An aspartate, Asp12, stands out on the binding site of this target, a toxin from Nostocales, an order of cyanobacteria. It offers a negative charge on a helical surface that is otherwise largely greasy, with isoleucine, valine, alanine and phenylalanine side chains close by. A binder here has to satisfy both characters at once. Every structure and every outcome below was computed from models, never measured, so each effect on binding is a prediction.

Target sequence: MSRRCELTELADQDIFEVSVYVAQNLGVAAAQRFIDTINEKFQLLANSPGLGRSRLDLAPELRSFPVGKYIIFYRPISEGILVVRVLHGARDITSIFEAEQDS

The starting binder was a nanobody, numbered here sequentially along the chain. It met the target through its three variable loops, CDR1, CDR2 and CDR3.

Starting binder sequence: EVQLVESGGGLVQPGGSLRLSCAASGRTSKVYLMGWFRQAPGQEREFVALIFWAVDVADYSDSAKGRFTISRDNAKNTVYLQMNSLKPEDTGVYFCAARSYFANRFSYWGQGTQVTVSS

The two are predicted to dock like this:
Amino acid sequence: MSRRCELTELADQDIFEVSVYVAQNLGVAAAQRFIDTINEKFQLLANSPGLGRSRLDLAPELRSFPVGKYIIFYRPISEGILVVRVLHGARDITSIFEAEQDS
Amino acid sequence: EVQLVESGGGLVQPGGSLRLSCAASGRTSKVYLMGWFRQAPGQEREFVALIFWAVDVADYSDSAKGRFTISRDNAKNTVYLQMNSLKPEDTGVYFCAARSYFANRFSYWGQGTQVTVSS
């Protein structure tokens, strides 16, 4: 990779949970396509961290980028990005980030 | 990282059965998909069966459907391939493979186990 894409433990868990949901409801091939797509977008964002929308409303330096029904939440870092969460767009995003700040 | 060890291969008559095993060890927490590929002499490696690590959801190649069953035992970190109604064209080296969330391809491979179907 020409630039870094790092994930938090919560982002890892998010991707795992989404992949399980997709596999159970849409099959193994769909889960593989989701993983391929998300990894492609991670690399795209690592190469161009400003592509996502600013989400200062949720956290400092946070940006978001949609992928289908899901949203990648990430922060730019010195040579790429740190992926913070990968969440379904229908979820209560504000409450999720408020809970993480209190932790 | 992840180590994969296959077993259960052998020589069998057409119409027979074999059960392959693949034990996984090491850093398996990021593995989401495991399965089997095979390679006949002079041919490219081909997909046989895949199973999701966390749940019992599987996918099969056209040649495997109805004859082969992939399963897993998470307590043993092991996947199995039950191969029934074997044909000479099933002959080849069967490789266990695993894929993690951050790889664009299967990154971990076993050494392979030989399956020979002949009269």

In the starting model, the binder's Lys30 formed a salt bridge with the target's Asp12, while Phe52 and Tyr101 lay against the greasy helices. Each design below changed the best binder so far, called the working design.

## Design 1: Tyr32Arg and Phe102Tyr

Tyr32Arg with Phe102Tyr, and predicted binding to the target: sharply downward. In the working design, Tyr32 in CDR1 packed against the target's Ile35, and Phe102 in CDR3 against Leu7. With both replacements, the model could not place the binder with confidence. Arginine put a charge where an aromatic ring had met a greasy residue, a plausible cause, but the pair cannot be separated here. Neither replacement was kept.

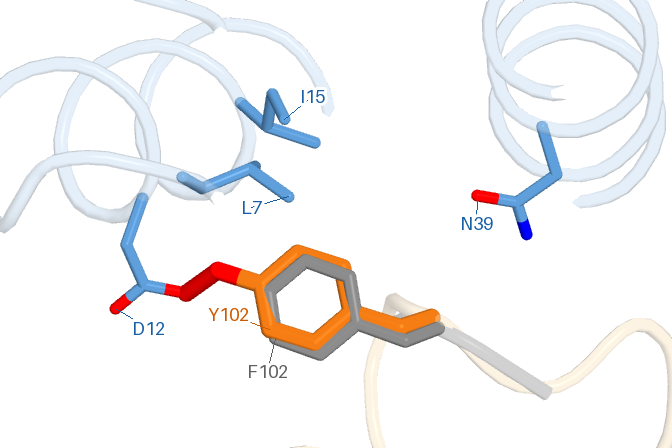
Phe102Tyr near the target's Leu7, Asp12, Ile15 and Asn39 (old side chain gray, new one orange, target residues blue). Dashes in these pictures mark polar contacts in a single prediction; only those that persist from model to model count as bonds in the text.

## Design 2: Tyr101Lys

For the Tyr101Lys variant, the predicted strength of binding shrank greatly. Tyr101, in CDR3, had packed on the target's Ile15, Phe16 and Ile35, while its backbone hydrogen-bonded to Asn39. The lysine version gave no reliable placement, so no new contacts could be read. Lysine's charge probably sat poorly among those greasy side chains. The working design kept Tyr101.

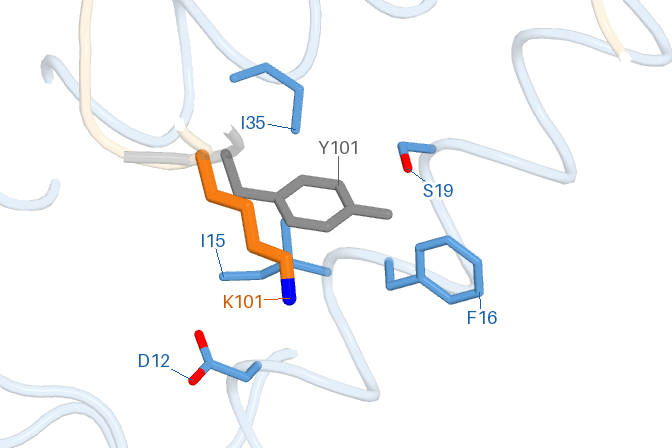
Tyr101Lys beside the target's Asp12, Ile15, Phe16, Ser19 and Ile35.

## Design 3: Leu50Ala and Tyr101Asn

The model said that Leu50Ala with Tyr101Asn greatly weakened the interface with the target. Leu50, in CDR2, had only brushed the target's Val28 and Gln32, whereas Tyr101 held the contacts described above. Again the binder found no dependable position. Asparagine is smaller and more polar than tyrosine, so lost greasy contact may have contributed, but the design does not show how much each replacement mattered. Both were dropped.

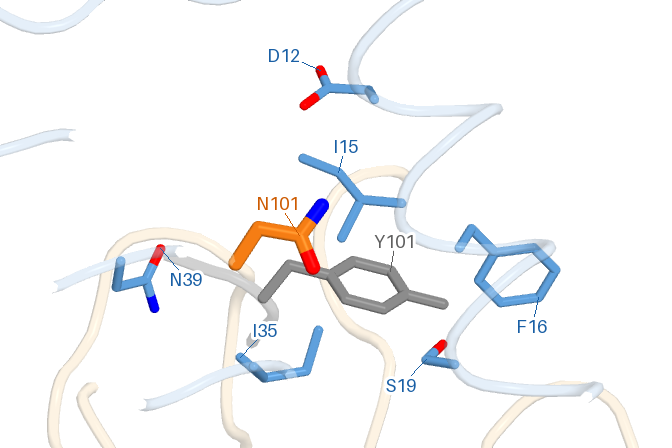
Tyr101Asn beside the target's Asp12, Ile15, Phe16, Ser19, Ile35 and Asn39.

## Design 4: Asp59Lys

For the Asp59Lys variant, binding was expected to be far weaker than the working design's. Asp59, in CDR2, had packed on the target's Val28; with lysine there, the modelled complex lost its defined arrangement. The replacement reversed the charge and lengthened the side chain, and either might have been disruptive. One contact with a valine does not by itself explain so large a drop. Asp59 stayed.

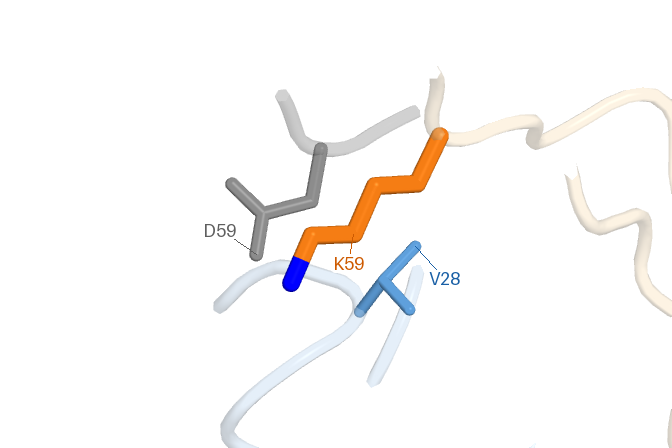
Asp59Lys near the target's Val28.

## Design 5: Lys30Arg and Phe52His

The entry for Lys30Arg with Phe52His listed its predicted effect on binding as favorable, and both replacements entered the working design. In CDR1, Arg30 preserved the salt bridge with the target's Asp12. In CDR2, Phe52 had packed on Ser19, Val20, Ala23 and Ala31; His52 packed on Phe16, Ser19, Val20 and Ala23, and added hydrogen bonds to Ser19's side chain and backbone. Tyr32 also gained contact with Phe16 and Ser19. Histidine can both pack and hydrogen-bond, which suits this mixed patch, but the gain belongs to the pair.

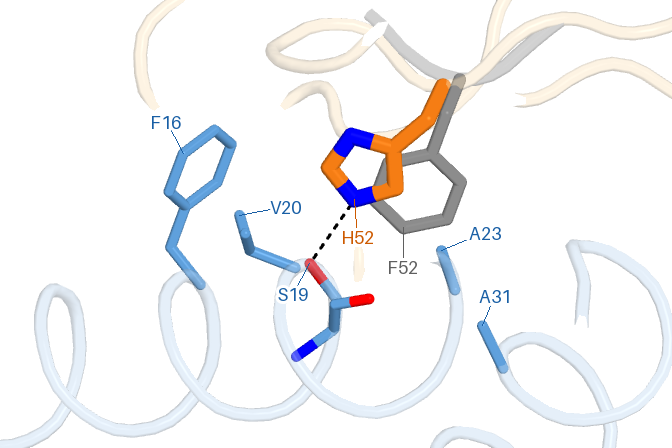
Phe52His beside the target's Phe16, Ser19, Val20, Ala23 and Ala31.

## Design 6: Tyr32Arg

Tyr32Arg and predicted binding to the target: sharply downward. This time the replacement stood alone. Tyr32 now packed on the target's Phe16, Ser19 and Ile35, and arginine left the model without a trustworthy pose. Exchanging an aromatic ring for a charged chain probably cost the greasy contact. In this background, then, Tyr32Arg was harmful without any partner. Tyr32 was retained.

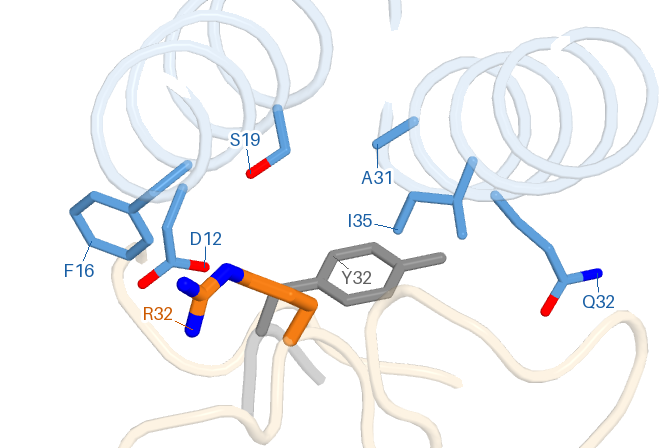
Tyr32Arg near the target's Asp12, Phe16, Ser19, Ala31, Gln32 and Ile35.

## Design 7: His52Gln

For the His52Gln variant, the predicted strength of binding shrank. His52 had packed on the target's Phe16, Ser19, Val20 and Ala23 and hydrogen-bonded to Ser19. Gln52 kept only the packing on Val20 and Ala23. Tyr32 shifted too, gaining Ala31 but losing Phe16. Glutamine is polar but has no ring, so it may have been a poorer match for a patch that rewards both qualities. His52 remained.

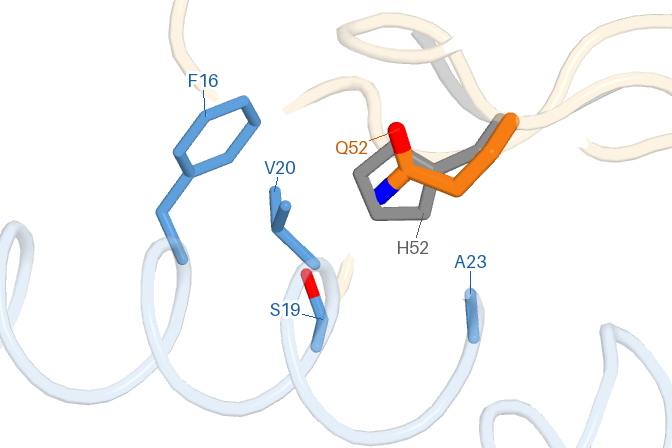
His52Gln beside the target's Phe16, Ser19, Val20 and Ala23.

## Design 8: Phe102His

The model said that Phe102His left the interface with the target about as strong as before. Phe102 had packed on the target's Cys5 and Leu7; His102 merely approached Asn39, and Tyr101 lost its contact with Ile35. Those losses would suggest a weaker binder, so the contacts do not explain the level result. Perhaps Phe102 contributed little in this particular background. With no predicted gain, the replacement was not adopted.

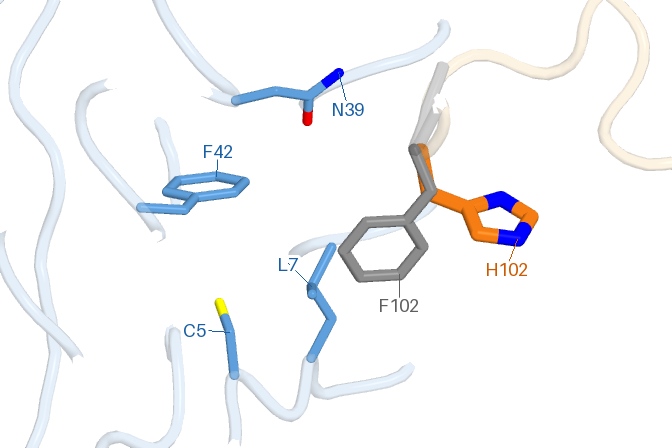
Phe102His near the target's Cys5, Leu7, Asn39 and Phe42.

## Design 9: Asp59Ser and Arg99Pro

For the variant with Asp59Ser and Arg99Pro, binding was expected to be far weaker than the working design's. Asp59 lay loosely near the target's Val28 and Ala29, while Arg99, in CDR3, hydrogen-bonded to Gln32 and formed a salt bridge with Asp36. The altered binder could not be positioned convincingly. Proline has no charge to offer Asp36, a likely part of the problem, though serine's share is unknown. Both replacements were rejected.

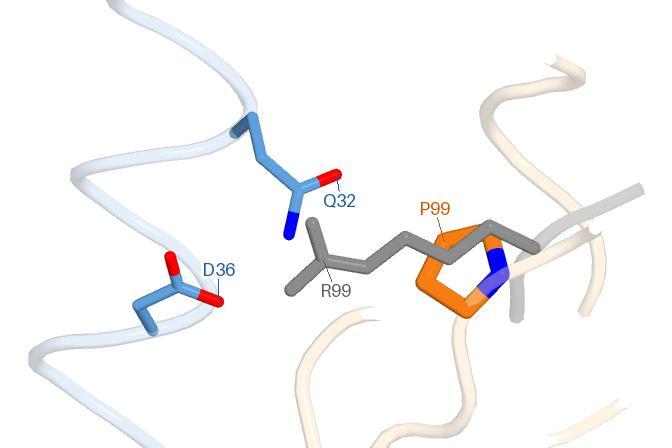
Arg99Pro near the target's Gln32 and Asp36.

## Design 10: Arg99Lys

The entry for Arg99Lys listed its predicted effect on binding as favorable, and Lys99 joined the working design. It kept the salt bridge with the target's Asp36 and packed on Gln32 in place of the former hydrogen bond. Nearby, Asn104 gained packing on Asp36 and a hydrogen bond to Asn39. Against that, His52 lost its bond to Ser19's backbone, and Tyr101 lost two contacts. The positive charge was preserved, but this mixed exchange does not clearly show why lysine came out ahead.

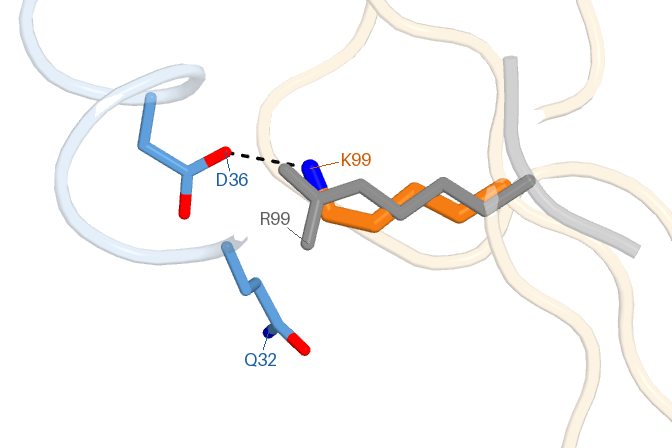
Arg99Lys beside the target's Gln32 and Asp36.

## Design 11: Ala103Ile

Ala103Ile and predicted binding to the target: no real change. Ala103, in CDR3, sat at the margin of the interface, close to the target's Asp36 and Asn39 without firm contact, and Ile103 did the same. Tyr101 and Asn104 picked up contacts, yet the prediction did not improve. A larger greasy side chain probably had little to gain beside two polar residues. Ala103 was kept.

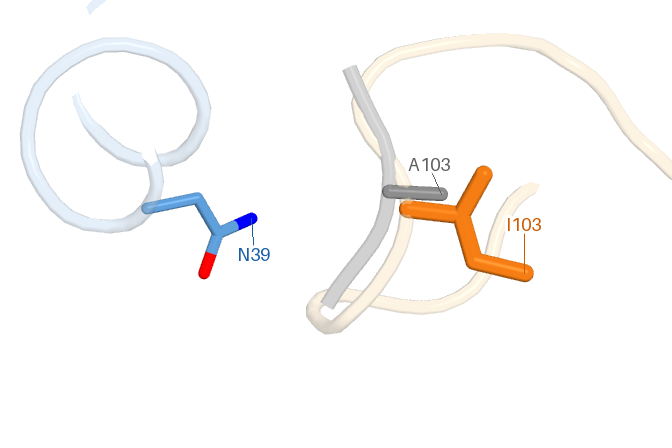
Ala103Ile near the target's Asn39.

## Design 12: Tyr101Leu

For the Tyr101Leu variant, the predicted strength of binding persisted. Tyr101 had hydrogen-bonded to the target's Asp12 and packed on Asp12 and Ile15. Leu101 gave up the hydrogen bond but packed on Ile15 and Phe16, and the backbone bond to Asn39 survived. Leucine's greasy bulk may have compensated for the missing hydroxyl. The two were level, so Tyr101 stayed.

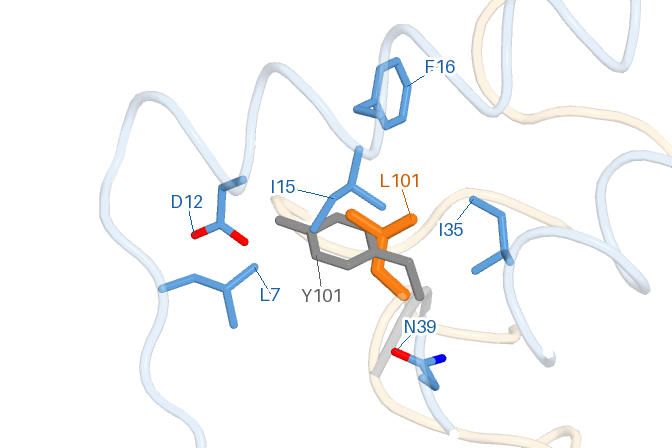
Tyr101Leu beside the target's Leu7, Asp12, Ile15, Phe16, Ile35 and Asn39.

## Design 13: Lys99His

The model said that Lys99His greatly weakened the interface with the target. His99 still packed on the target's Gln32, but a hydrogen bond to Asp36 replaced the salt bridge, and Asn104 lost its contacts with Asp36 and Asn39. Histidine is mostly uncharged at neutral pH, so a weaker attraction to Asp36 is a reasonable inference. Lys99 was retained.

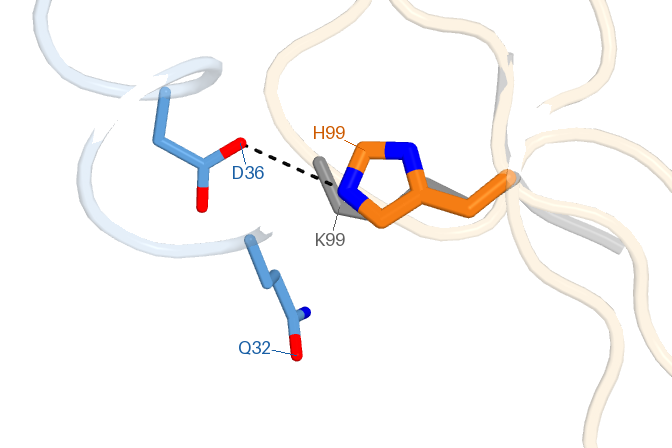
Lys99His beside the target's Gln32 and Asp36.

## Design 14: Phe106Ala

For the Phe106Ala variant, binding was expected to be stronger than the working design's, and the replacement was carried forward. Phe106, in CDR3, had come only loosely near the target's Gln32, and Ala106 made no lasting contact. The differences lay elsewhere: Tyr101 gained Phe16 and Phe102 gained Phe42, while Asn104 lost Asp36 and Asn39. Removing a bulky ring that did little may have let its neighbors settle better, but the contacts do not prove it.

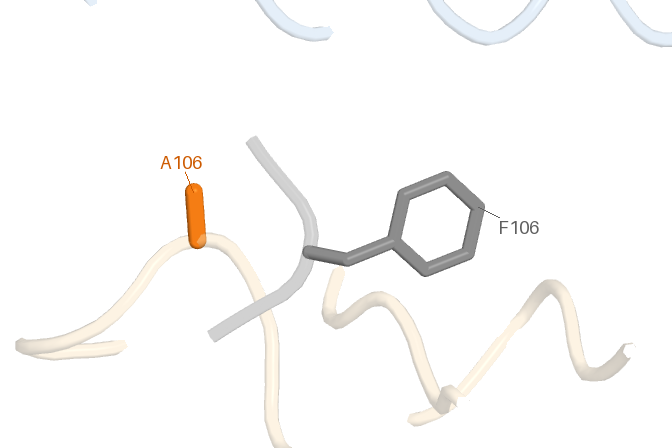
Phe106Ala, with the old binder laid onto the new pose and no target residue close enough to be drawn.

## Design 15: Arg30Gln

The entry for Arg30Gln listed its predicted effect on binding as strongly unfavorable. Arg30 had held the target's Asp12 by a salt bridge; Gln30 managed only a hydrogen bond, and His52 lost its packing on Phe16. Glutamine is polar but neutral, so the missing charge probably mattered. Arg30 stayed in place.

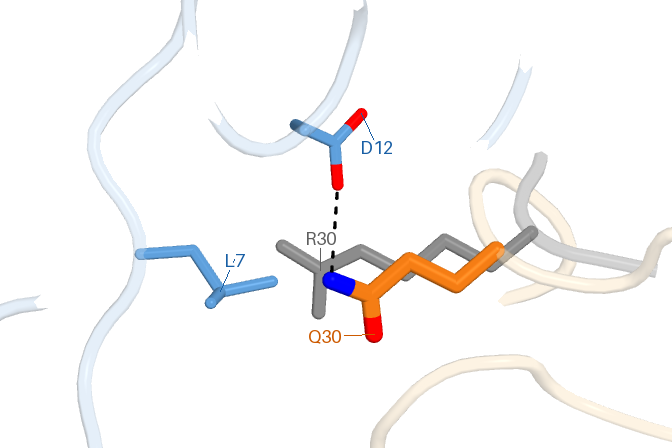
Arg30Gln near the target's Leu7 and Asp12.

## Design 16: Arg30Gly

Arg30Gly and predicted binding to the target: downward. Glycine has no side chain to reach Asp12, and the salt bridge vanished. His52 lost Phe16, Lys99 lost Gln32, and Tyr101 lost its backbone bond to Asn39, while small gains appeared at Tyr32 and Ala103. Loss of charge fits the decline, but not why glycine fared less badly than glutamine. Arg30 was kept.

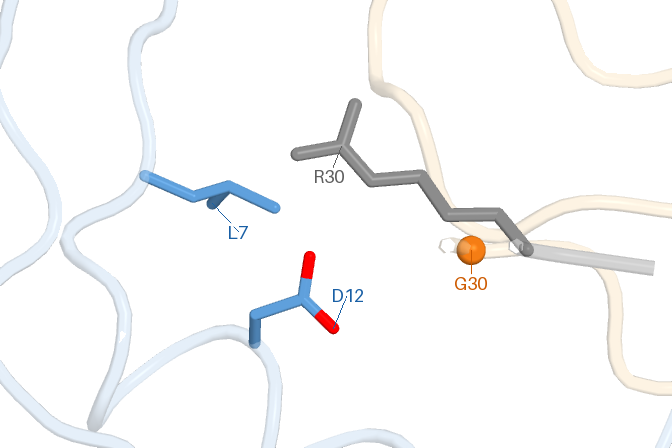
Arg30Gly near the target's Leu7 and Asp12.

## Design 17: Phe102Trp

For the Phe102Trp variant, the predicted strength of binding shrank. Phe102 had packed on the target's Cys5, Leu7 and Phe42, whereas Trp102 kept only Leu7. Both side chains are aromatic, so the larger size of tryptophan may have been the difficulty. Phe102 remained.

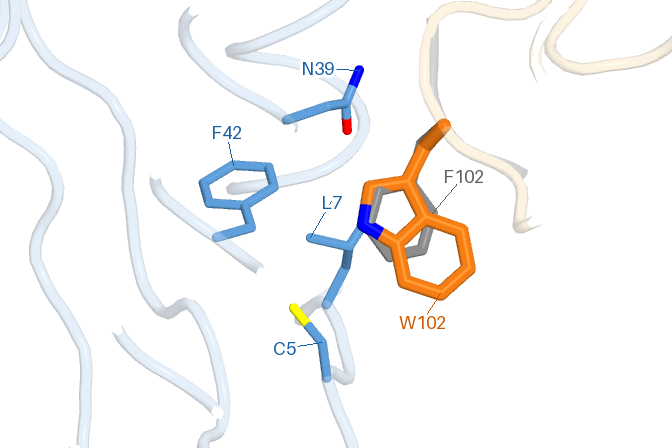
Phe102Trp beside the target's Cys5, Leu7, Asn39 and Phe42.

## Design 18: His52Tyr

The model said that His52Tyr greatly weakened the interface with the target. His52 had packed on the target's Phe16, Ser19, Val20 and Ala23 and hydrogen-bonded to Ser19; with tyrosine, no credible placement emerged. Tyrosine's extra size may have been at odds with the present arrangement, although the starting binder's Phe52 shows that a large ring was not excluded outright. His52 stayed.

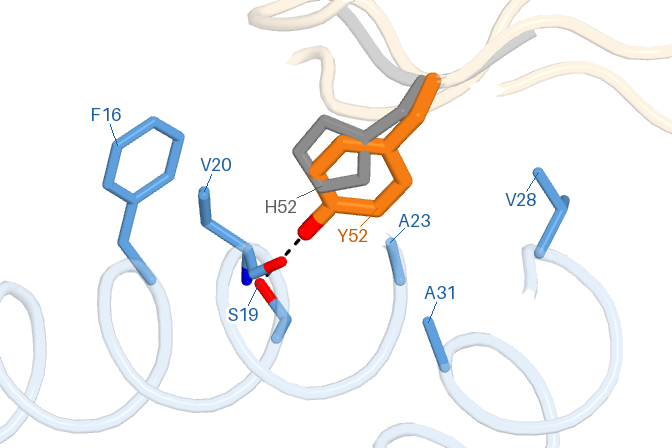
His52Tyr near the target's Phe16, Ser19, Val20, Ala23, Val28 and Ala31.

## The final design

The best binder was therefore the one reached with Phe106Ala. It carried Lys30Arg, Phe52His, Arg99Lys and Phe106Ala, and was predicted to bind far better than the start, in a confidently modelled pose.

Final binder sequence: EVQLVESGGGLVQPGGSLRLSCAASGRTSRVYLMGWFRQAPGQEREFVALIHWAVDVADYSDSAKGRFTISRDNAKNTVYLQMNSLKPEDTGVYFCAAKSYFANRASYWGQGTQVTVSS

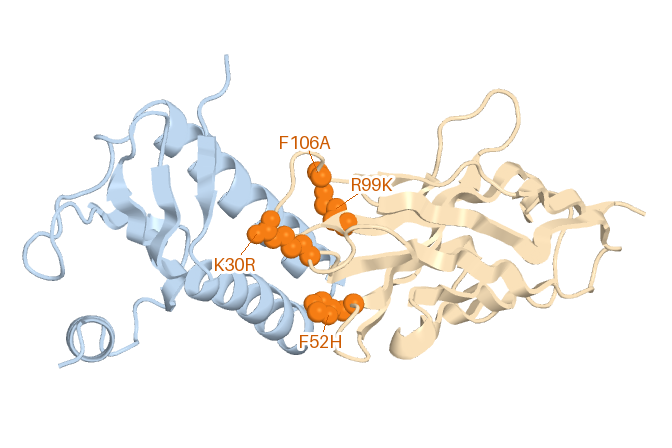
The whole final complex, target pale blue and binder pale orange, with the side chains that differ from the start as orange spheres.

## What this target wants from a binder

The predictions favor a positive charge at position 30, facing the target's Asp12. Lysine and arginine both made the salt bridge, while glutamine and glycine were predicted to be worse. Position 99 also favors a long, positively charged side chain near Gln32 and Asp36, with lysine ahead of arginine and histidine much poorer. The final model, however, showed only the Gln32 contact there.

Against the greasy helices, position 32 favors tyrosine over arginine. Position 101 favors greasy bulk, supplied equally well by tyrosine or leucine, and disfavors lysine; asparagine was tried only alongside another change. Position 52 favors histidine, which packs and also reaches Ser19, over glutamine or tyrosine. Its advantage over the original phenylalanine was never isolated. Phenylalanine suits position 102 better than tryptophan, though histidine matched it in an earlier background.

Away from the main contacts, the predictions favor alanine over phenylalanine at position 106 and warn against lysine at position 59. The broad lesson is to match Asp12 with charge, cover the helices with greasy or aromatic side chains, and avoid placing charge among them or adding bulk where the fit is already close.